# Binding Protein NATD1 with a nanobody: notes on an interface

The target is Protein NATD1 from Triatominae, possibly one domain of it. The binder is a nanobody (VHH). Both chains are numbered sequentially, so binder numbers do not follow an antibody numbering scheme.

Target sequence: MAAFLYKPLLRNLKLDVLQLQTKPLFLSSVLKGLIHDEEKHYFILKMPNGVAHVTYKKLNGVLDLNHTYVPEKFRGTGVAAALAKEVFDYCLRNGIHVKISCNYLERYYEAHSSFYQSIVV

Starting binder: EVQLVESGGGLVQPGGSLRLSCAASGFTSDNTVDSWVRQAPGKGLEWVSYISSSGGYTNYADSVKGRFTISRDNSKNTLYLQMNSLRAEDTASYYCARDDLDDPDTNVWGQGTLVTVSS

Predicted structure:
Amino acid sequence: MAAFLYKPLLRNLKLDVLQLQTKPLFLSSVLKGLIHDEEKHYFILKMPNGVAHVTYKKLNGVLDLNHTYVPEKFRGTGVAAALAKEVFDYCLRNGIHVKISCNYLERYYEAHSSFYQSIVV
Amino acid sequence: EVQLVESGGGLVQPGGSLRLSCAASGFTSDNTVDSWVRQAPGKGLEWVSYISSSGGYTNYADSVKGRFTISRDNSKNTLYLQMNSLRAEDTASYYCARDDLDDPDTNVWGQGTLVTVSS
Repeated sequence: MAAFLYKPLLRNLKLDVLQLQTKPLFLSSVLKGLIHDEEKHYFILKMPNGVAHVTYKKLNGVLDLNHTYVPEKFRGTGVAAALAKEVFDYCLRNGIHVKISCNYLERYYEAHSSFYQSIVV
Repeated sequence: EVQLVESGGGLVQPGGSLRLSCAASGFTSDNTVDSWVRQAPGKGLEWVSYISSSGGYTNYADSVKGRFTISRDNSKNTLYLQMNSLRAEDTASYYCARDDLDDPDTNVWGQGTLVTVSS
């Protein structure tokens, strides 16, 4: 549970490190790239103090992008849009066809469809 | 109770080597991204490296690529950072951190270990 995971940190943390759990950090000068875990079906965007991800199901060579998760501390920071862009760019670059079953990614695609229509089925 | 504990920091001369360890305990998830982050005195945080729990995905900041190696021993639940060819600008407190991909709101940090690179 979230409360359980935070209690040991509070006992061991100095003040600066405690802020890391709540403050979004976004390294402007460091390109992390998108992690594609093909075994577990994740696209992962790594920030200095957190991860955001898109999960998918694979069916007949098509990736059904079905869930986007952005930690609460990154909400409203542009991380969701950055994650979506990285995932669609990755799929376009690699010729990977996608189906979109996630509401956020559908809205992102609708706003950017001129760039990605060739890979969306 | 989940916990990350770093060790292996110390004073080293430029060009030297150190190996940092991060012992993890109390975690039940095996689907993680583990990382090293450093903070030089008076500076902001700098991401150093990350590794997936399977060990299949690693990456490094440009400032350390070719000199530092991240690794993990899952049988010991321990993350490592081998640091070679150390420079004065590598002086920092080094923190390990774990992100749980099954609960990404959870981001756990250790207390840090100080590395000083000086003549």

All structures and binding effects here are computed estimates, and only experiments could confirm them.

## The site on the target

The binder faces a sheet edge and its surroundings. Target strand residues Gly33 to Asp37, Tyr42 to Lys46 and Gly50 to His53 form the middle, with Ile35, Ile44 and Val51 as greasy patches. Charge sits around them: Lys40 and Lys46 are positive, while Asp37, Glu38 and Glu39 are negative. Tyr69 and Pro71 lie at another edge.

In the starting model, binder Asp99 forms a salt bridge with target Lys46, and binder Leu101 rests on Tyr42, Ile44 and Val51. Binder Tyr50 and Tyr57, both in CDR2, lean on Ile35. The starting design is the first baseline, and each round is compared with the baseline of the moment.

## The first half of CDR2

Round 1 makes two swaps, Y50T and S52T. Tyr50 touches target Ile35 and Lys46; Ser52 has no steady contact. With Y50T and S52T in place, the binder is predicted to outperform the running best. Thr50 now meets Leu31, Thr52 lightly touches Ile35 and Asp37, and the whole pose shifts. Perhaps the smaller residue at 50 lets the binder settle differently, but the pair cannot be split. Both swaps join the baseline.

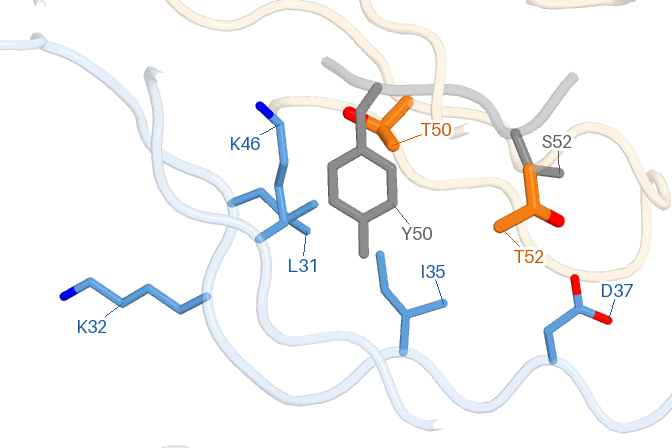
Close-up of Y50T and S52T, with the old side chains in gray, the new ones in orange and target residues Leu31, Lys32, Ile35, Asp37 and Lys46 in blue. Here and below, any dashes link polar atoms that lie close in one sampled model; a bond that most other predictions lack is treated as absent in the text.

Round 2 makes the swap S53D, at a CDR2 serine with no steady target contact. Now, when it comes to S53D, predicted binding to the target gets worse. Asp53 does form a salt bridge with target Lys40, as opposite charges should. The pose shifts, however, and the neighboring Ser54 loses its hydrogen bond to Asp37. The contacts do not show why the balance is unfavorable. Ser53 stays.

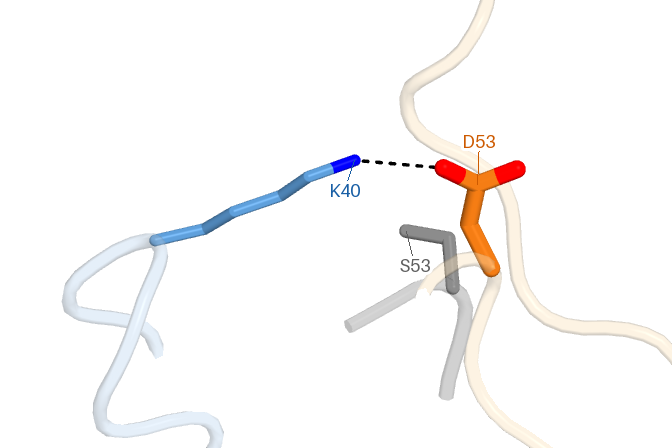
Close-up of S53D beside target residue Lys40.

## CDR1 and the tip of CDR3

Round 3 turns to CDR1 with V33F. In the baseline, Val33 sits against target Ile44. The V33F variant is predicted to bind the target far worse. The model no longer finds a placement it can trust, so there are no new contacts to read. Phe is as greasy as Val but much larger, so lack of room is the likely problem. Val33 is kept.

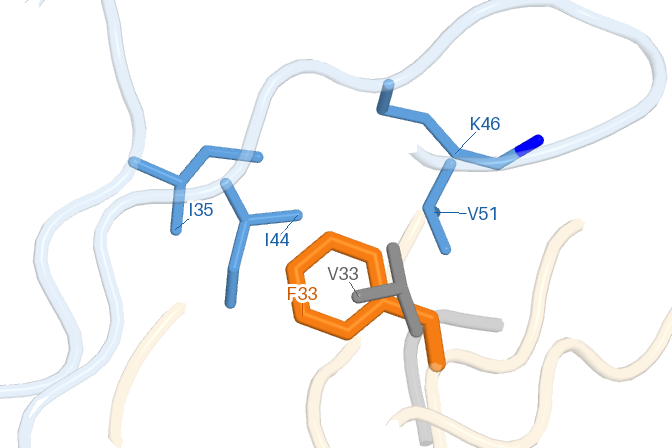
Close-up of V33F, with target residues Ile35, Ile44, Lys46 and Val51.

Round 4 makes the swap P104F in CDR3, where Pro104 touches target Tyr69 and Pro71. With P104F, the predicted affinity of the binder for the target falls, and by a large margin. Phe104 reaches His53 and Tyr69, but its neighbors lose out: the backbone of Leu101 drops its hydrogen bond to His53, and Asp105 loses both its contact with Pro71 and its side-chain hydrogen bond to the backbone of Glu72. The bulkier ring probably disturbs this stretch of CDR3. Pro104 remains in the baseline.

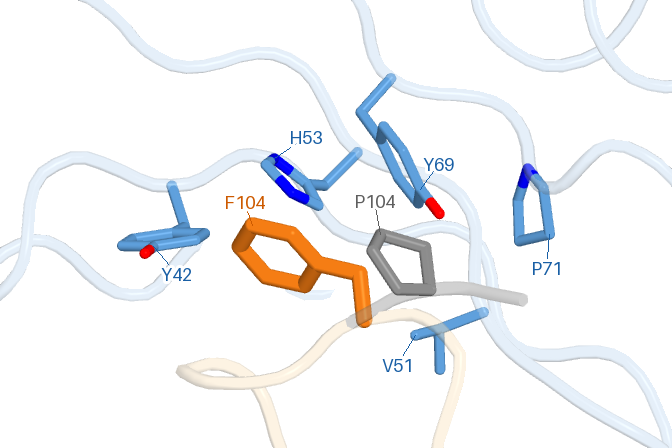
Close-up of P104F, with target residues Tyr42, Val51, His53, Tyr69 and Pro71.

## The CDR2 face and its CDR3 neighbor

Round 5 combines Y57F, N59G and L101G. Tyr57 touches target Ile35, and Asn59 touches Leu31. Leu101 covers Tyr42 and Ile44, while its backbone hydrogen-bonds to His53. With these three swaps in place, the binder is predicted to underperform the running best by a wide margin. No reliable pose emerges. Two of the swaps strip a side chain down to glycine, which probably costs contact surface, but the round cannot say which change matters most. All three are dropped.

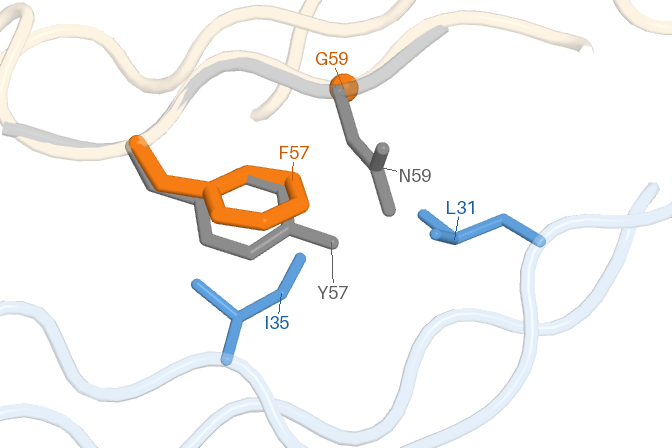
Close-up of Y57F and N59G, the variant laid onto the earlier design's pose, with target residues Leu31 and Ile35.

Round 6 tests position 57 alone, with Y57I. Tyr57 still rests on target Ile35. Now, when it comes to Y57I, predicted binding to the target gets worse. Ile57 touches both Ile35 and Asp37, so the position is not empty. Elsewhere the pose shifts, and Trp47 and Asn107 lose their contacts with Leu31 and Gly50. One plausible reason is the loss of a broad aromatic side chain. The baseline keeps Tyr57.

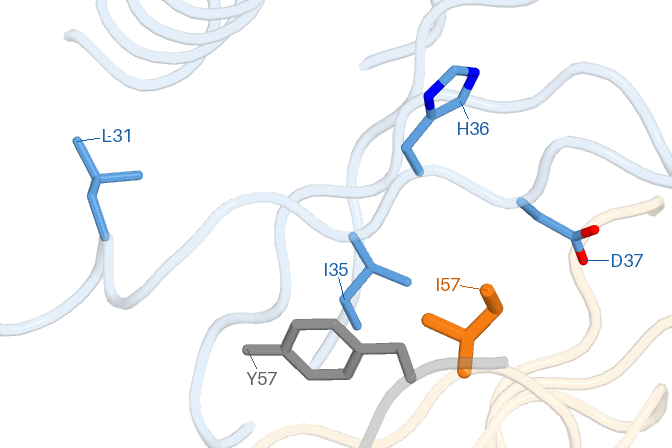
Close-up of Y57I, with target residues Leu31, Ile35, His36 and Asp37.

Round 7 makes the swap T52S. Thr52, carried since the first round, has light contact with target Ile35 and Asp37. The T52S variant is predicted to bind the target worse. Ser52 keeps only a slight touch on Asp37, and in the shifted pose Tyr57 comes away from Ile35. Ser lacks the methyl group of Thr, and that small greasy piece may be what Ile35 misses. Thr52 stays.

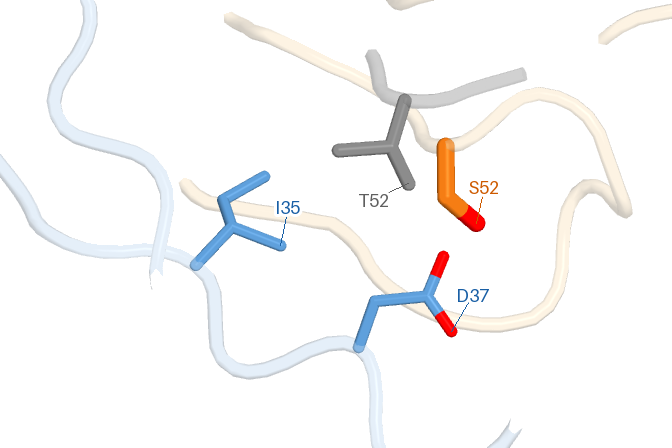
Close-up of T52S, with target residues Ile35 and Asp37.

## Asp99 and the far turn of CDR2

Round 8 makes the swap D99E in CDR3. Asp99 forms a salt bridge with target Lys46 and lies against Gly50 and Val51. With D99E, the predicted affinity of the binder for the target falls steeply. The model loses confidence in how the two proteins fit together. Glu carries the same negative charge, so charge alone cannot explain the drop; its extra length is the likelier cause. Asp99 is retained.

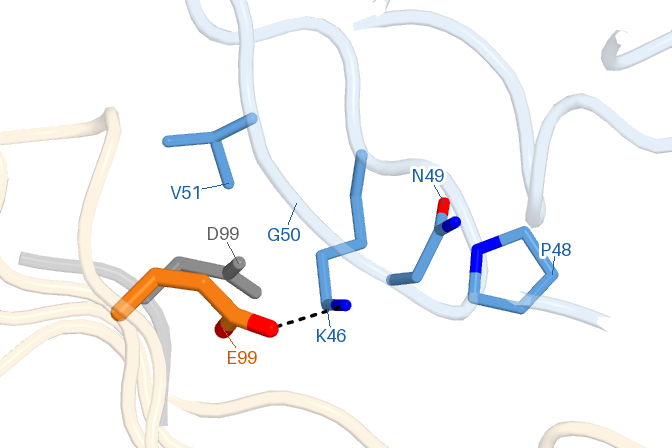
Close-up of D99E, with target residues Lys46, Pro48, Asn49, Gly50 and Val51.

Round 9 makes the swap G56R, at a CDR2 glycine without a steady target contact. With G56R in place, the binder is predicted to outperform the running best. Arg56 lies along target Glu39 and forms a salt bridge with it. The pose moves too: Trp47 gains Lys46, while Val33 loses Ile44. Pairing a positive side chain with this acidic part of the target is the simplest explanation. Arg56 enters the baseline.

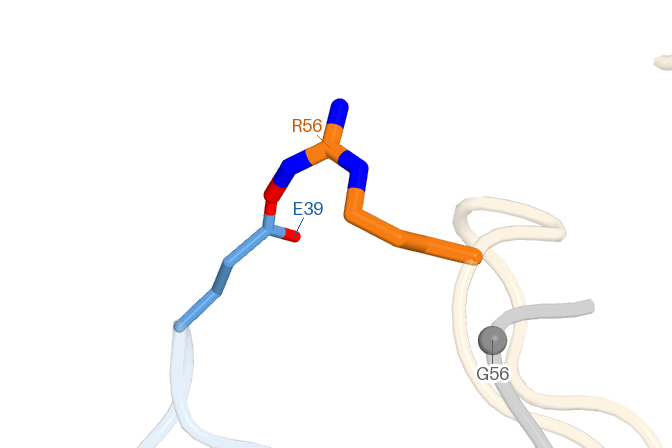
Close-up of G56R beside target residue Glu39.

Round 10 returns to position 57 with Y57T. In the new baseline pose, Tyr57 touches target Asp37, Glu38 and Glu39. Now, when it comes to Y57T, predicted binding to the target gets worse. Thr57 reaches only Ile35. It is smaller and has no ring, so it probably covers less of the acidic stretch. Tyr57 holds its place.

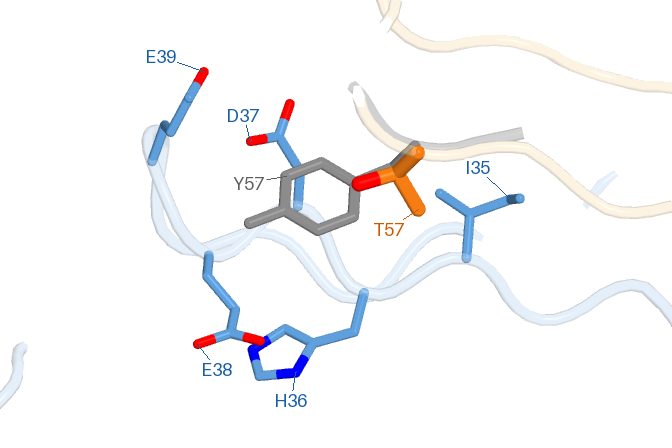
Close-up of Y57T, with target residues Ile35, His36, Asp37, Glu38 and Glu39.

## CDR3 and its partners in CDR2

Round 11 makes three CDR3 swaps: D103N, T106I and N107Q. Asp103 and Thr106 have no steady target contact, while the side chain of Asn107 hydrogen-bonds to the backbone of target Asn49. The triple variant is predicted to bind the target about equally well. Asn103 and Ile106 remain without steady contacts, and Gln107 still touches Asn49, though without the hydrogen bond. So little changes at the interface that a level result is unsurprising. The baseline is left as it is.

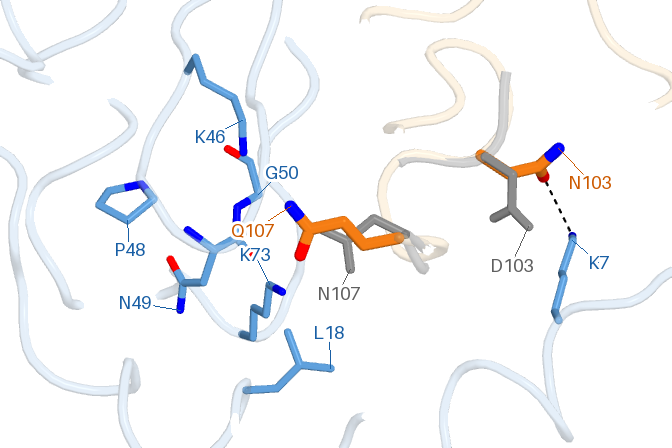
Close-up of N107Q and D103N, the old binder laid onto the new pose, with target residues Lys7, Leu18, Lys46, Pro48, Asn49, Gly50 and Lys73.

Round 12 joins R56I, P104G and D105E. Arg56 pairs with target Glu39, and Pro104 touches Tyr69. Asp105 touches Tyr69 and Pro71, with side-chain hydrogen bonds to Tyr69 and to the backbone of Glu72. With these three swaps, the predicted affinity of the binder for the target falls. Ile56 only grazes Glu39, Gly104 has slight contact with Tyr69 and Pro71, and Glu105 keeps both hydrogen bonds. Uncharged Ile cannot replace the salt bridge of Arg, which may contribute, but the three effects are not separated. None is carried forward.

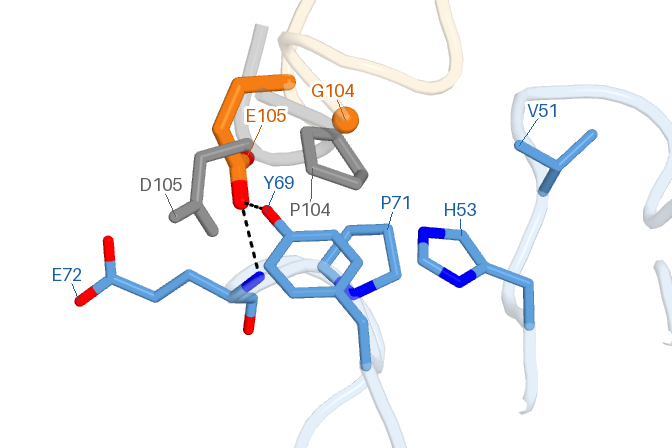
Close-up of D105E and P104G, with target residues Val51, His53, Tyr69, Pro71 and Glu72.

Round 13 combines R56N, Y57S and D99Y. Arg56 pairs with target Glu39, Tyr57 covers Asp37, Glu38 and Glu39, and Asp99 pairs with Lys46. With all three in place, the binder is predicted to underperform the running best by a large margin. Its position on the target becomes uncertain. The swaps remove both charged partners, a likely handicap, though no single one can be blamed. The baseline keeps Arg56, Tyr57 and Asp99.

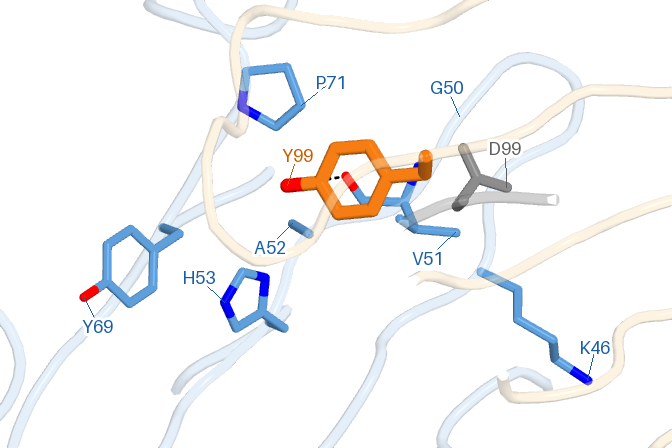
Close-up of D99Y, with target residues Lys46, Gly50, Ala52, Val51, His53, Tyr69 and Pro71.

## The center of the binding surface

Round 14 makes the swap S35Y. Ser35, at the end of CDR1, touches target Lys46. Now, when it comes to S35Y, predicted binding to the target gets far worse. No dependable arrangement survives. Tyr is far larger than Ser, and this spot probably has no room for it. Ser35 stays.

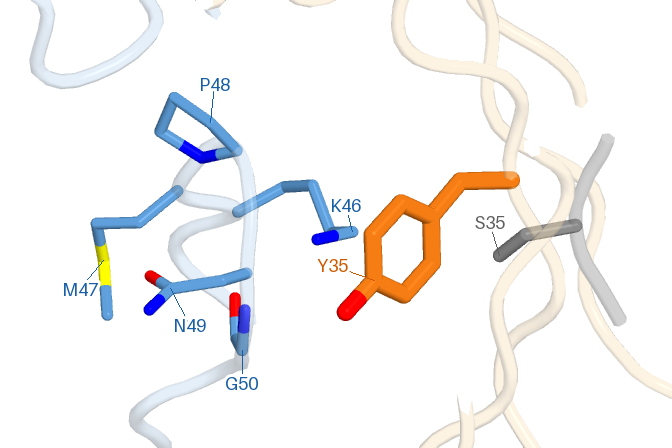
Close-up of S35Y, with target residues Lys46, Met47, Pro48, Asn49 and Gly50.

Round 15 makes the swap P104R. Pro104 touches target Tyr69. The P104R variant is predicted to bind the target worse. Arg104 also touches Tyr69, yet Leu101 loses its contact and backbone hydrogen bond with His53, and Asp105 loses its hydrogen bond to the backbone of Glu72. As with Phe104, a larger side chain probably disturbs its neighbors. Pro104 remains.

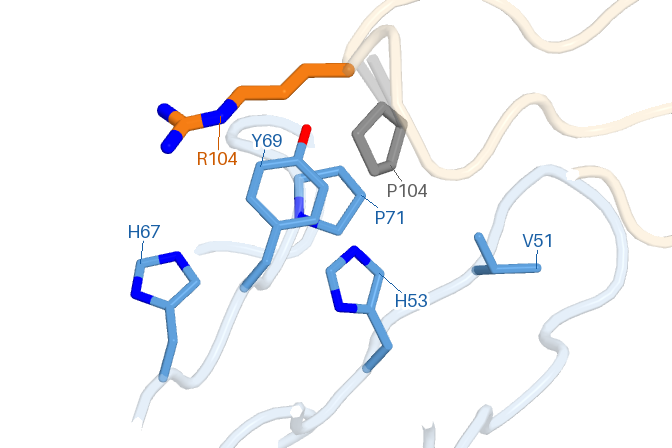
Close-up of P104R, with target residues Val51, His53, His67, Tyr69 and Pro71.

Round 16 makes the swap V33R. In this baseline Val33 has only light contact with target Ile44 and Val51. With V33R, the predicted affinity of the binder for the target falls sharply. The model offers no trustworthy pose. Arg is long and charged, a poor match for a small site beside greasy residues. Val33 is kept again.

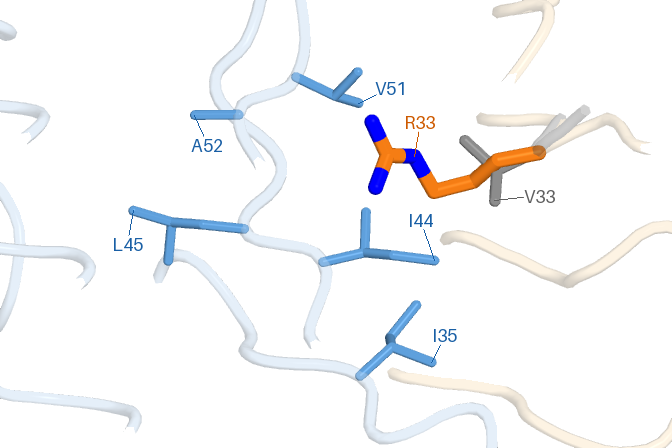
Close-up of V33R, the variant laid onto the earlier design's pose, with target residues Ile35, Ile44, Leu45, Val51 and Ala52.

## The CDR2 turn and the end of CDR3

Round 17 combines S53D, T58S and N107Q. Ser53 now hydrogen-bonds to target Lys40, Thr58 has no steady contact, and the side chain of Asn107 hydrogen-bonds to the backbone of Asn49. With these three swaps in place, the binder is predicted to outperform the running best. Asp53 forms a salt bridge with Lys40 but sits close to the like charge of Asp37; Ser58 still has no steady contact, and Gln107 touches Asn49. The Lys40 pairing may help, but S53D alone did worse on an earlier baseline, so the gain belongs to the set. All three are adopted.

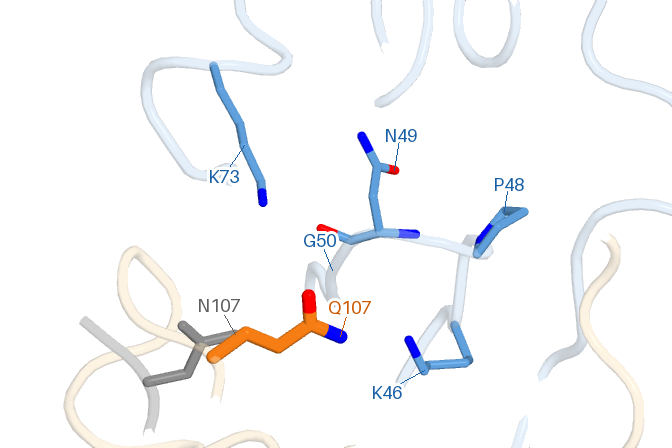
Close-up of N107Q, with target residues Lys46, Pro48, Asn49, Gly50 and Lys73.

## The finished interface

The last baseline is the overall best, and it is predicted to bind far better than the starting design. It carries Y50T, S52T, S53D, G56R, T58S and N107Q.

Final design: EVQLVESGGGLVQPGGSLRLSCAASGFTSDNTVDSWVRQAPGKGLEWVSTITDSGRYSNYADSVKGRFTISRDNSKNTLYLQMNSLRAEDTASYYCARDDLDDPDTQVWGQGTLVTVSS

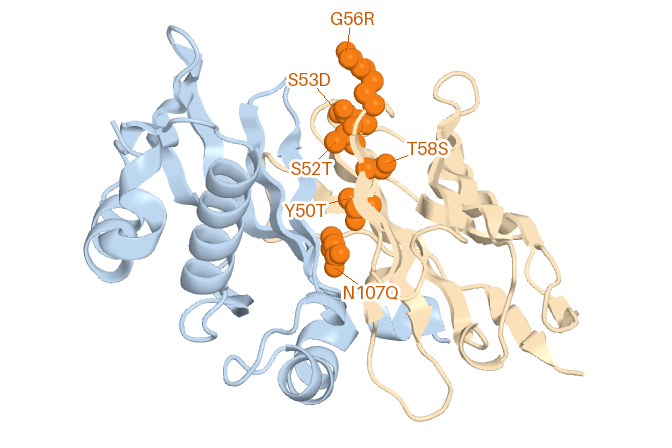
The whole final complex, target in pale blue and binder in pale orange, with the side chains that differ from the start shown as orange spheres.

## What this target wants from a binder

The predictions favor a binder that matches the target's charges while staying compact at the center. Position 99 calls for Asp, facing Lys46: even Glu, with the same charge, does far worse. Position 56 favors Arg, facing Glu39. Its gain is seen alone, while its replacements by Ile and Asn come only in groups. Position 57 favors Tyr beside the acidic stretch, since Ile and Thr each do worse on their own.

Small residues suit the center. Val33 tolerates neither Phe nor Arg, and Ser35 does not tolerate Tyr. Thr52 is favored over Ser, while the benefit of Thr50 is known only together with S52T. At 104, Pro is better than the larger Phe or Arg; Gly was tested only in a group. Leu101 makes central greasy contacts in the final model, but its one replacement, by Gly, also came in a group.

Two positions call for caution. Asp53 can pair with Lys40, yet its effect seems to depend on the surrounding design. Position 107 appears to accept Asn or Gln, though Gln was never tested alone. What the predictions advise against is bulk at 33, 35 or 104, a longer acid at 99, and the loss of the aromatic ring at 57.